The binder covered a patch of Campylobacter flavodoxin made up of short helical stretches and an adjoining run of loops, where nonpolar side chains lay among exposed backbone groups and charged residues. All structures and outcomes described here were computed, and none was measured at the bench.

The target had the sequence: MSKILVSYATKGGDTKEVAEFIADILKADVIEAKNLNENDLNSHDGFIFAASTHGDGQIFANFDDKLGLLNQTDFNGRKVALVGVGNQERHGNDFCSGLSAFLPVLKKAKIIGATDANGYKFNFSRSFINDKFIGLVVDFKGDSDWKSRAEKWAESLNF

The starting design, a helical minibinder of 83 residues, had the sequence: MSEYEEKILEMTRDQAKELAEKYGIDIEKNLKLAKKMAKSSKGGKEKADNYFAVFVMRSAKQKVRKGEVDKKELKEDFDKFFQ

A model of the two together, with the target as the first chain:
């Protein structure tokens, strides 16, 4: 039985709400990224990292502080899914681009959970490659159906 | 990580600069961001080069989506780095 950890970094609470909703569906452990440590990463079989992005594409600072920990972690084929929370109207020129900052630090991880654009109208995202986002993306304020999308996505993950 | 994404992480800084120059991608901005992310990851120059390659290639792919860059041409340029 896979033991899943959802870790999130949030400033305004939107990403926390998305992360907790997903963790409840998966019956996963949940921890705020500021409290994430080596033991957490060594004691779980799979991971979801959830972060909001800022207008310039930077990942939220609280997860920034943990990129070093992730960089030191050998995921050894373990599956990792990513969740980005953004605002396509306000930040459509760099919508959820911060998710791309995870790629250089997820050594030997199997990234799962890519999604299509799902009708979202953004101008630019570093996380959108080959017609897919590298994970789930949620326009929290602009997409009233995000729970249904997140639930279907979470249930489709094959940890 | 897909085979494609793993290859992006193998690009040198000079290879990424070559693509950025060809496709009008801002080198200074992306390199500054890459160095910031490398500092956050405690990874040094090698990690900065990893981030820079990721940012340049993702920017190029977005230009393909917008019709500003030819998909086949970008693929050919990228593939040449690994032959």
């Amino acid at each position: 039985m896979s033991k899943i950890l959802v870790s999130y970094a949030t400033k305004g609470g939107d990403t926390k709400e998305v992360a907790e909703f997903i963790a409840d569906i998966l019956k996963a452990d949940v921890i705020e990224a500021k409290n994430l440590n080596e033991n957490d990463l060594n004691s779980h079989d799979g991971f979801i990292f959830a972060a909001s992005t800022h207008g310039d594409g930077q990942i939220f600072a609280n997860f920034d502080d943990k990129l070093g920990l992730l960089n030191q972690t050998d995921f050894n084929g373990r599956k990792v899914a990513l969740v980005g929370v953004g605002n396509q109207e306000r930040h459509g020129n760099d919508f959820c681009s911060g998710l791309s900052a995870f790629l250089p630090v997820l050594k030997k991880a199997k990234i799962i959970g890519a999604t299509d654009a799902n009708g979202y109208k953004f101008n630019f995202s570093r996380s959108f490659i080959n017609d897919k986002f590298i994970g789930l993306v949620v326009d929290f304020k602009g997409d009233s159906d995000w729970k249904s999308r997140a639930e279907k996505w979470a249930e489709s993950l094959n940890f | 990580m897909s085979e494609y994404e793993e290859k992006i992480l193998e690009m040198t800084r000079d290879q990424a600069k070559e693509l950025a120059e060809k496709y009008g991608i801002d080198i200074e901005k992306n390199l500054k961001l890459a160095k910031k992310m490398a500092k956050s990851s405690k990874g040094g120059k090698e990690k900065a080069d990893n981030y820079f390659a990721v940012f340049v290639m993702r920017s190029a792919k977005q230009k393909v989506r917008k019709g500003e860059v030819d998909k086949k041409e970008l693929k050919e340029d990228f593939d040449k780095f690994f032959q």

The binder's fourth helix supplied most of the starting interface, running from target P104 to the loop around target R126 and I129. Its third helix reached target L67 and N71, and its N-terminus lay against target I111. Each mutant was made from, and compared with, the best design so far, termed the reference.

With S41Q in place, predicted binding was weaker than for the reference. Binder S41, in the third helix, had rested against target L67 and hydrogen-bonded through its backbone to target N71. The mutant could not be placed reliably on the target, so crowding by the longer glutamine remained only a plausible explanation.

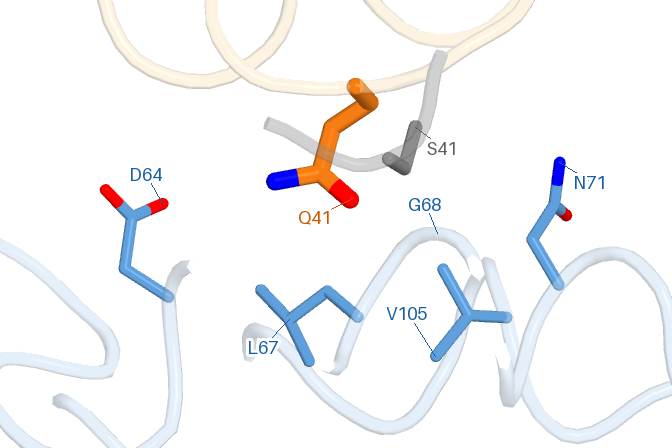
The S41Q site with target L67, G68 and N71, showing the old side chain in gray, the new one in orange and target residues in blue. Dashes in these pictures mark polar contacts in a single prediction; the discussion ignores those that don't recur across predictions.

For Y51V, the prediction was weakened binding. In the fourth helix, binder Y51 had covered target A101 and P104 and hydrogen-bonded to the A101 backbone. No dependable arrangement emerged for the mutant, but valine has neither the reach nor the hydroxyl of tyrosine, and presumably could not fill the same role.

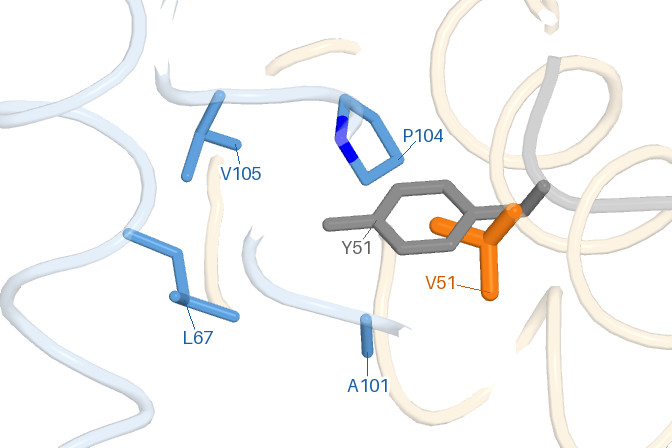
The Y51V site with target L67, A101, P104 and V105.

Following Y51N, the target was expected to be bound less well than by the reference. The bound geometry was again uncertain. Asparagine can form hydrogen bonds, so the result suggested that polarity alone could not replace a ring that lay over target P104 and carried its hydroxyl to target A101.

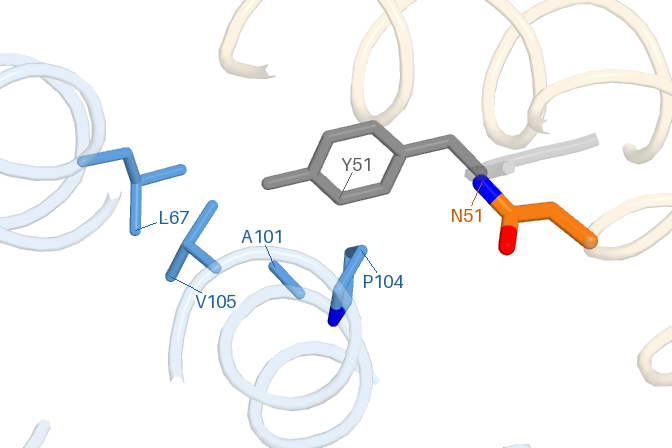
The Y51N site with target L67, A101, P104 and V105.

N50F registered as a loss for predicted binding. Binder N50 had also leaned on target P104, and although aromatic rings often pair well with proline, this mutant had no well-defined position on the target. The bulky ring may not have fitted at this point on the fourth helix.

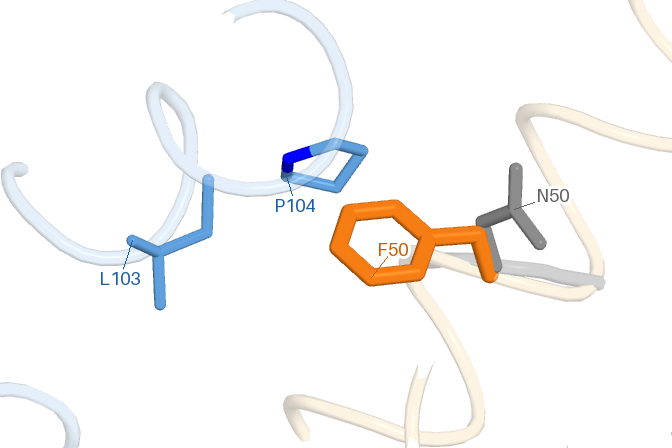
N50F beside target L103 and P104, with the mutant superimposed on the earlier design's pose.

The binder bearing K47Y was predicted to hold the target less well than the reference. Binder K47, in the fourth helix, had hydrogen-bonded to target N71 and the backbone of target P104 while lying against that proline. A rigid tyrosine probably could not reproduce this flexible bridge, though its own contacts could not be assigned with confidence.

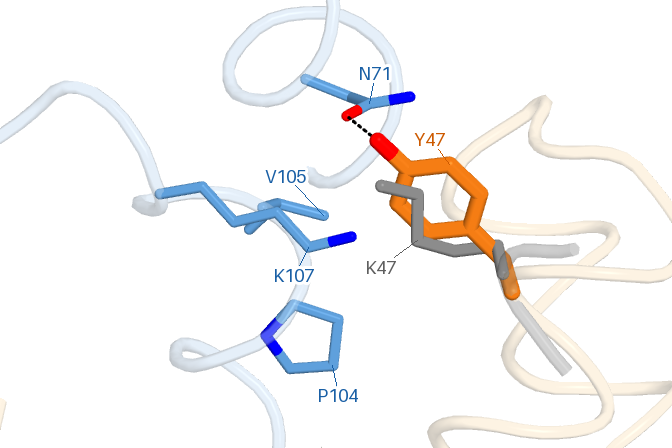
The K47Y site with target N71, P104, V105 and K107.

After L33K, computed binding remained comparable. Binder L33, in the third helix, had made no consistent contact, and the lysine only grazed target D56, apparently too little for the opposite charges to matter. The starting design was still the reference.

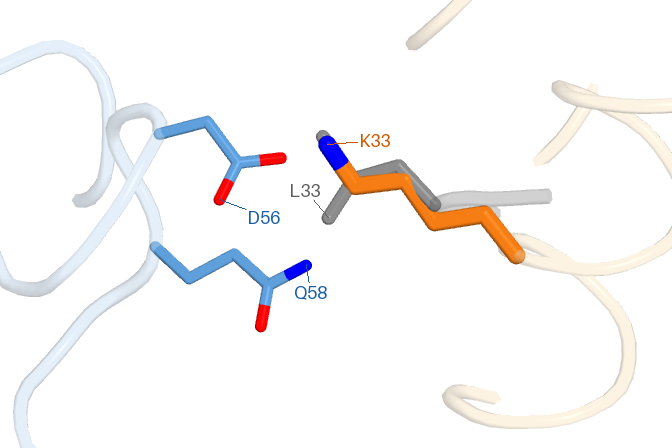
The L33K site with target D56 and Q58.

With R58S in place, predicted binding was far stronger than for the reference. Binder R58, in the fourth helix, had lain against target R126 and I129 and hydrogen-bonded to the R126 backbone; serine kept only the packing against R126. Elsewhere, binder K61 lost contact with target I129, but binder V54 met target L103, binder L9 reached target K107, and binder E46 formed a salt bridge with that lysine. Removing a long, positive side chain from beside a target arginine may have relieved crowding and repulsion, letting the helix settle. This mutant became the reference.

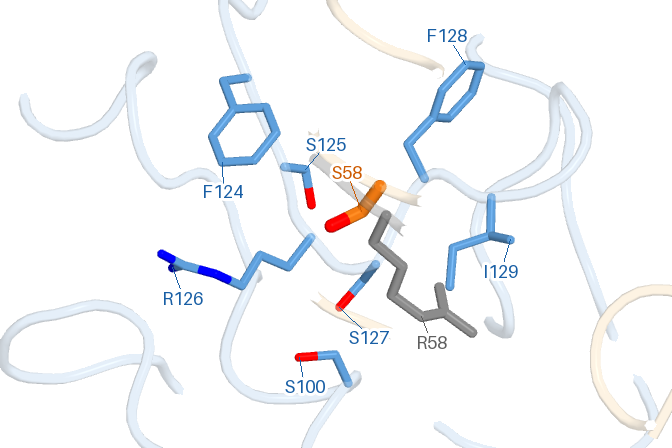
The R58S site with target S100 and the loop from F124 to I129.

For Y51V on the R58S background, the prediction was greatly weakened binding. Valine still touched target P104, but the tyrosine's packing and hydrogen bond to target A101 were gone, as was the backbone bond from binder S41 to target N71. A new hydrogen bond between binder K66 and target N123 evidently did not compensate. The result supported the inference that position 51 needed to reach A101.

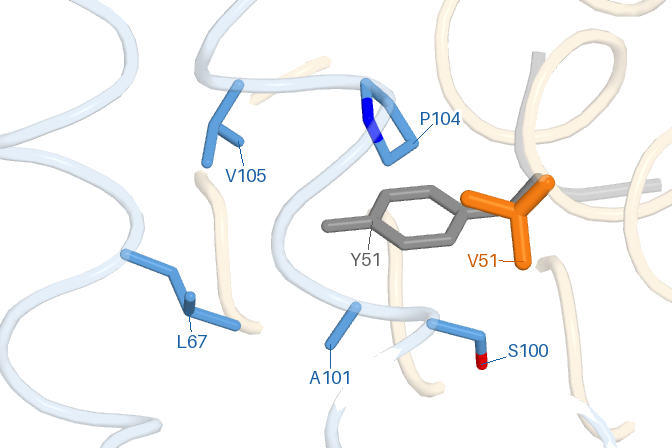
The Y51V site with target L67, S100, A101, P104 and V105.

Following S40L, the target was expected to be bound about as well as by the reference. Binder S40, in the third helix, had only brushed target D64, L67 and G68. Leucine found a nonpolar partner in target F60, while binder M1 lost contact with target L103. These changes may have offset each other, and the serine was kept.

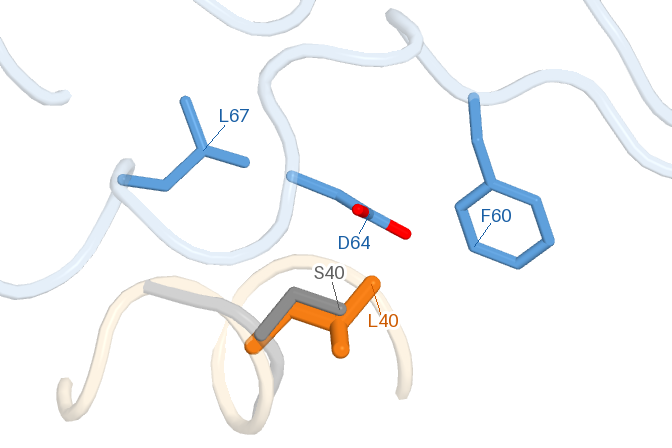
The S40L site with target F60, D64 and L67.

L33H+S40Y amounted to a large loss for predicted binding. Both third-helix positions had been marginal to the interface. Binder H33 now hydrogen-bonded to the backbone of target D56 and met target G57, Q58 and R126, while binder Y40 lay against target L67, G68, N71 and V105. However, the binder shifted. Its K29 gained contact with target D56 and a salt bridge to target D94 but approached the positive target R126, and its M1 and Y4 lost their packing against target L103, I111 and I129. The new contacts seemed to come at the expense of the N-terminal ones, although neither mutation could be blamed alone.

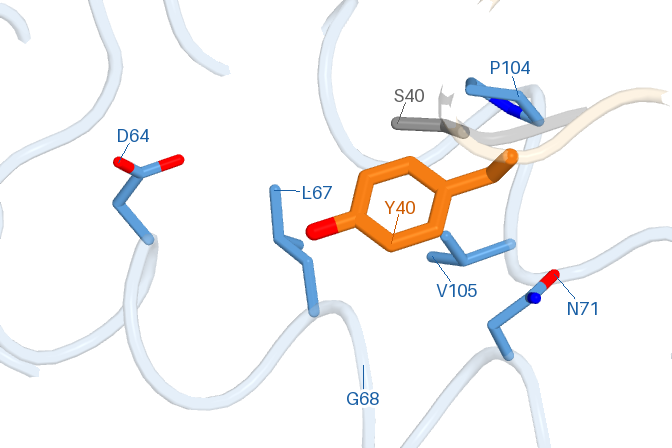
S40Y beside target L67, G68, N71 and V105, with the old binder superimposed on the new pose.

The binder bearing S41A+K61S was predicted to hold the target better than the reference. Binder A41 preserved the contact with target L67 and the backbone hydrogen bond to target N71, neither of which required a hydroxyl. In the fourth helix, binder K61 had scarcely reached target N130, whereas S61 hydrogen-bonded to its backbone and nestled against target I129. Binder S58 also gained contact with I129, and binder K66 bonded to target N123. The changes suggested a closer fit along the target loop, but the mutations were not tested separately. Both were carried forward.

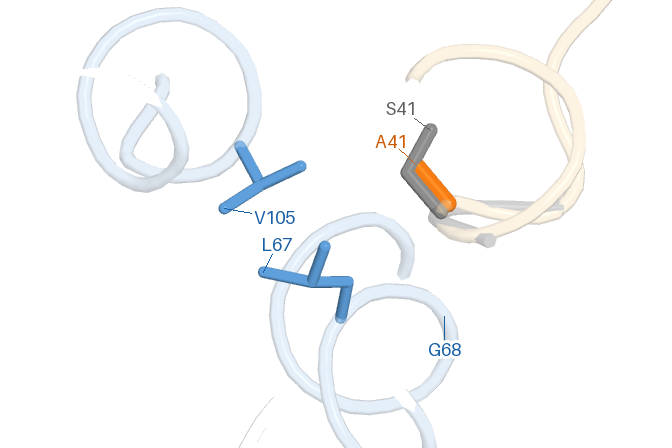
The S41A site with target L67, G68 and V105.

After R65K, modelled binding was essentially unchanged. Binder R65, in the fourth helix, had lain against target F122 and F128 and hydrogen-bonded to the F122 backbone. Lysine lost the bond but kept the aromatic contacts, suggesting that a long side chain across these rings mattered more. The reference retained arginine.

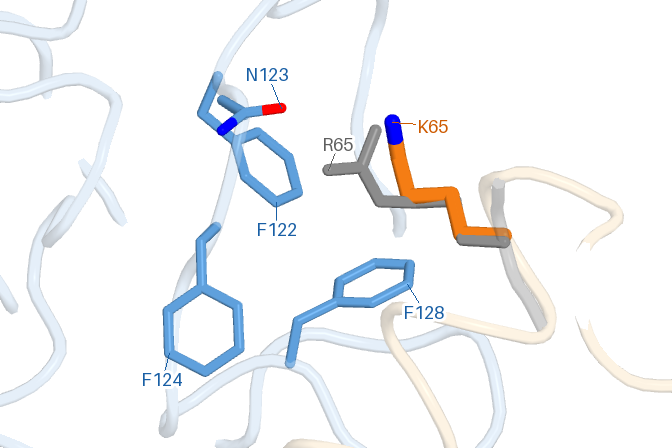
The R65K site with target F122, N123, F124 and F128.

With M1I in place, predicted binding was about the same as for the reference. The binder's terminal methionine had touched target I111. Isoleucine kept that contact, added a backbone-to-backbone hydrogen bond with it and reached target I134, while binder L9 gained target L103. The added contacts did not explain the neutral result, and the mutation was not adopted.

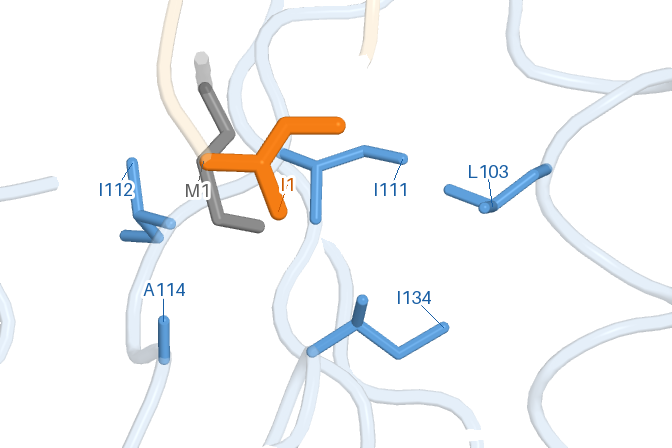
The M1I site with target L103, I111 and I134.

For Q62N, the prediction was improved binding. Binder Q62, in the fourth helix, had contacted target F124 and F128 and hydrogen-bonded to the backbone of target S125 and F128. The shorter asparagine kept only the F124 and S125 interactions. Binder R65 gained a hydrogen bond to the backbone of target Y120, while the links from binder E46 to target K107 and from binder K66 to target N123 disappeared. A smaller amide may have fitted the loop more easily, but the contacts alone did not account for the gain. Q62N joined the reference.

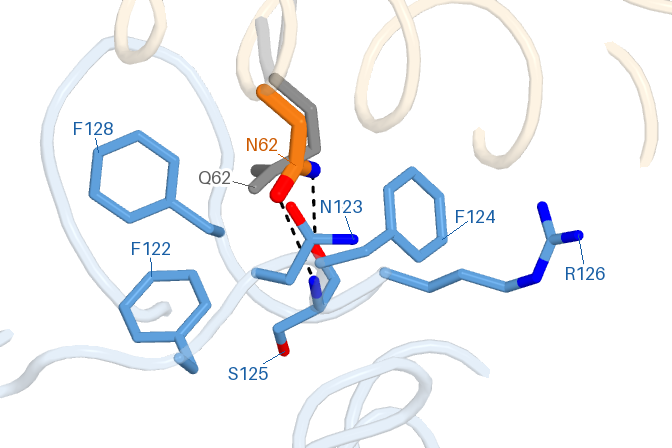
The Q62N site with target F122, F124, S125 and F128.

Following L9Y+Y51D, the target was expected to be bound far less well than by the reference. In the first helix, binder Y9 kept the leucine's contacts with target P104 and K107 and added hydrogen bonds to the backbone of these residues and of target L103. Binder D51, however, lost target A101 and hardly reached P104. Binder E5 gained contacts with target L103 and I134, and binder E6 with target K110, but binder M1 lost those with target L103, L106 and A109. A short, charged side chain on this nonpolar patch was a likely cause, consistent with the other Y51 mutants, although the effect of L9Y was not isolated.

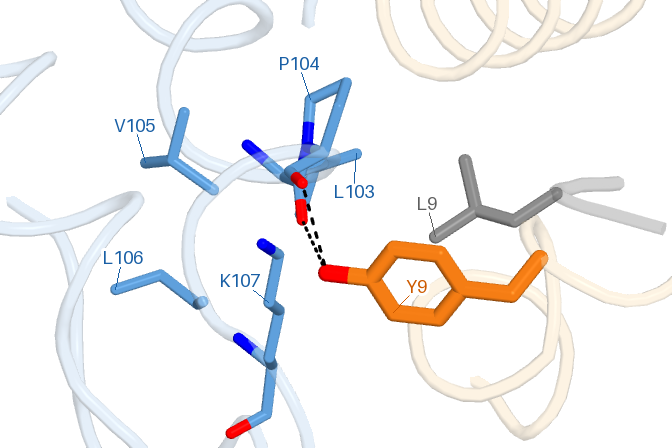
The L9Y site with target residues L103 through K107.

The best design overall carried S41A+R58S+K61S+Q62N. It had a confidently modelled interface and was predicted to bind far better than the starting design.

Its sequence was: MSEYEEKILEMTRDQAKELAEKYGIDIEKNLKLAKKMAKSAKGGKEKADNYFAVFVMSSASNKVRKGEVDKKELKEDFDKFFQ

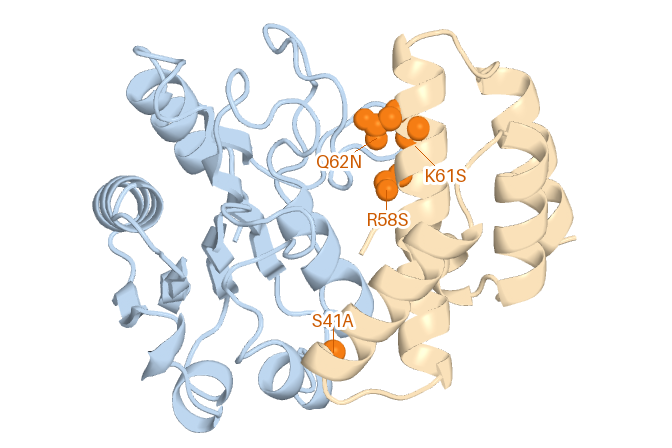
The final complex, with the target in pale blue, the binder in pale orange and the side chains that differ from the start as orange spheres.

Taken together, the predictions favored a binder whose fourth helix gripped the patch around target P104 and lay close along the neighbouring loop. At the patch, they preferred tyrosine at binder position 51, covering target A101 and P104 and bonding to the backbone, with lysine at 47 bridging to target N71 and asparagine rather than phenylalanine at 50. Along the loop, they favored compact polar residues: serine at binder position 58 above all, asparagine at 62 and, in combination with alanine at 41, serine at 61. Either arginine or lysine served at binder position 65, across target F122 and F128, and either methionine or isoleucine at position 1, against target I111. The predictions argued against shortening binder Y51, placing arginine at 58 beside target R126, lengthening position 41 to glutamine, or adding bulk to the third helix in a way that pulled the binder's N-terminal residues off the target.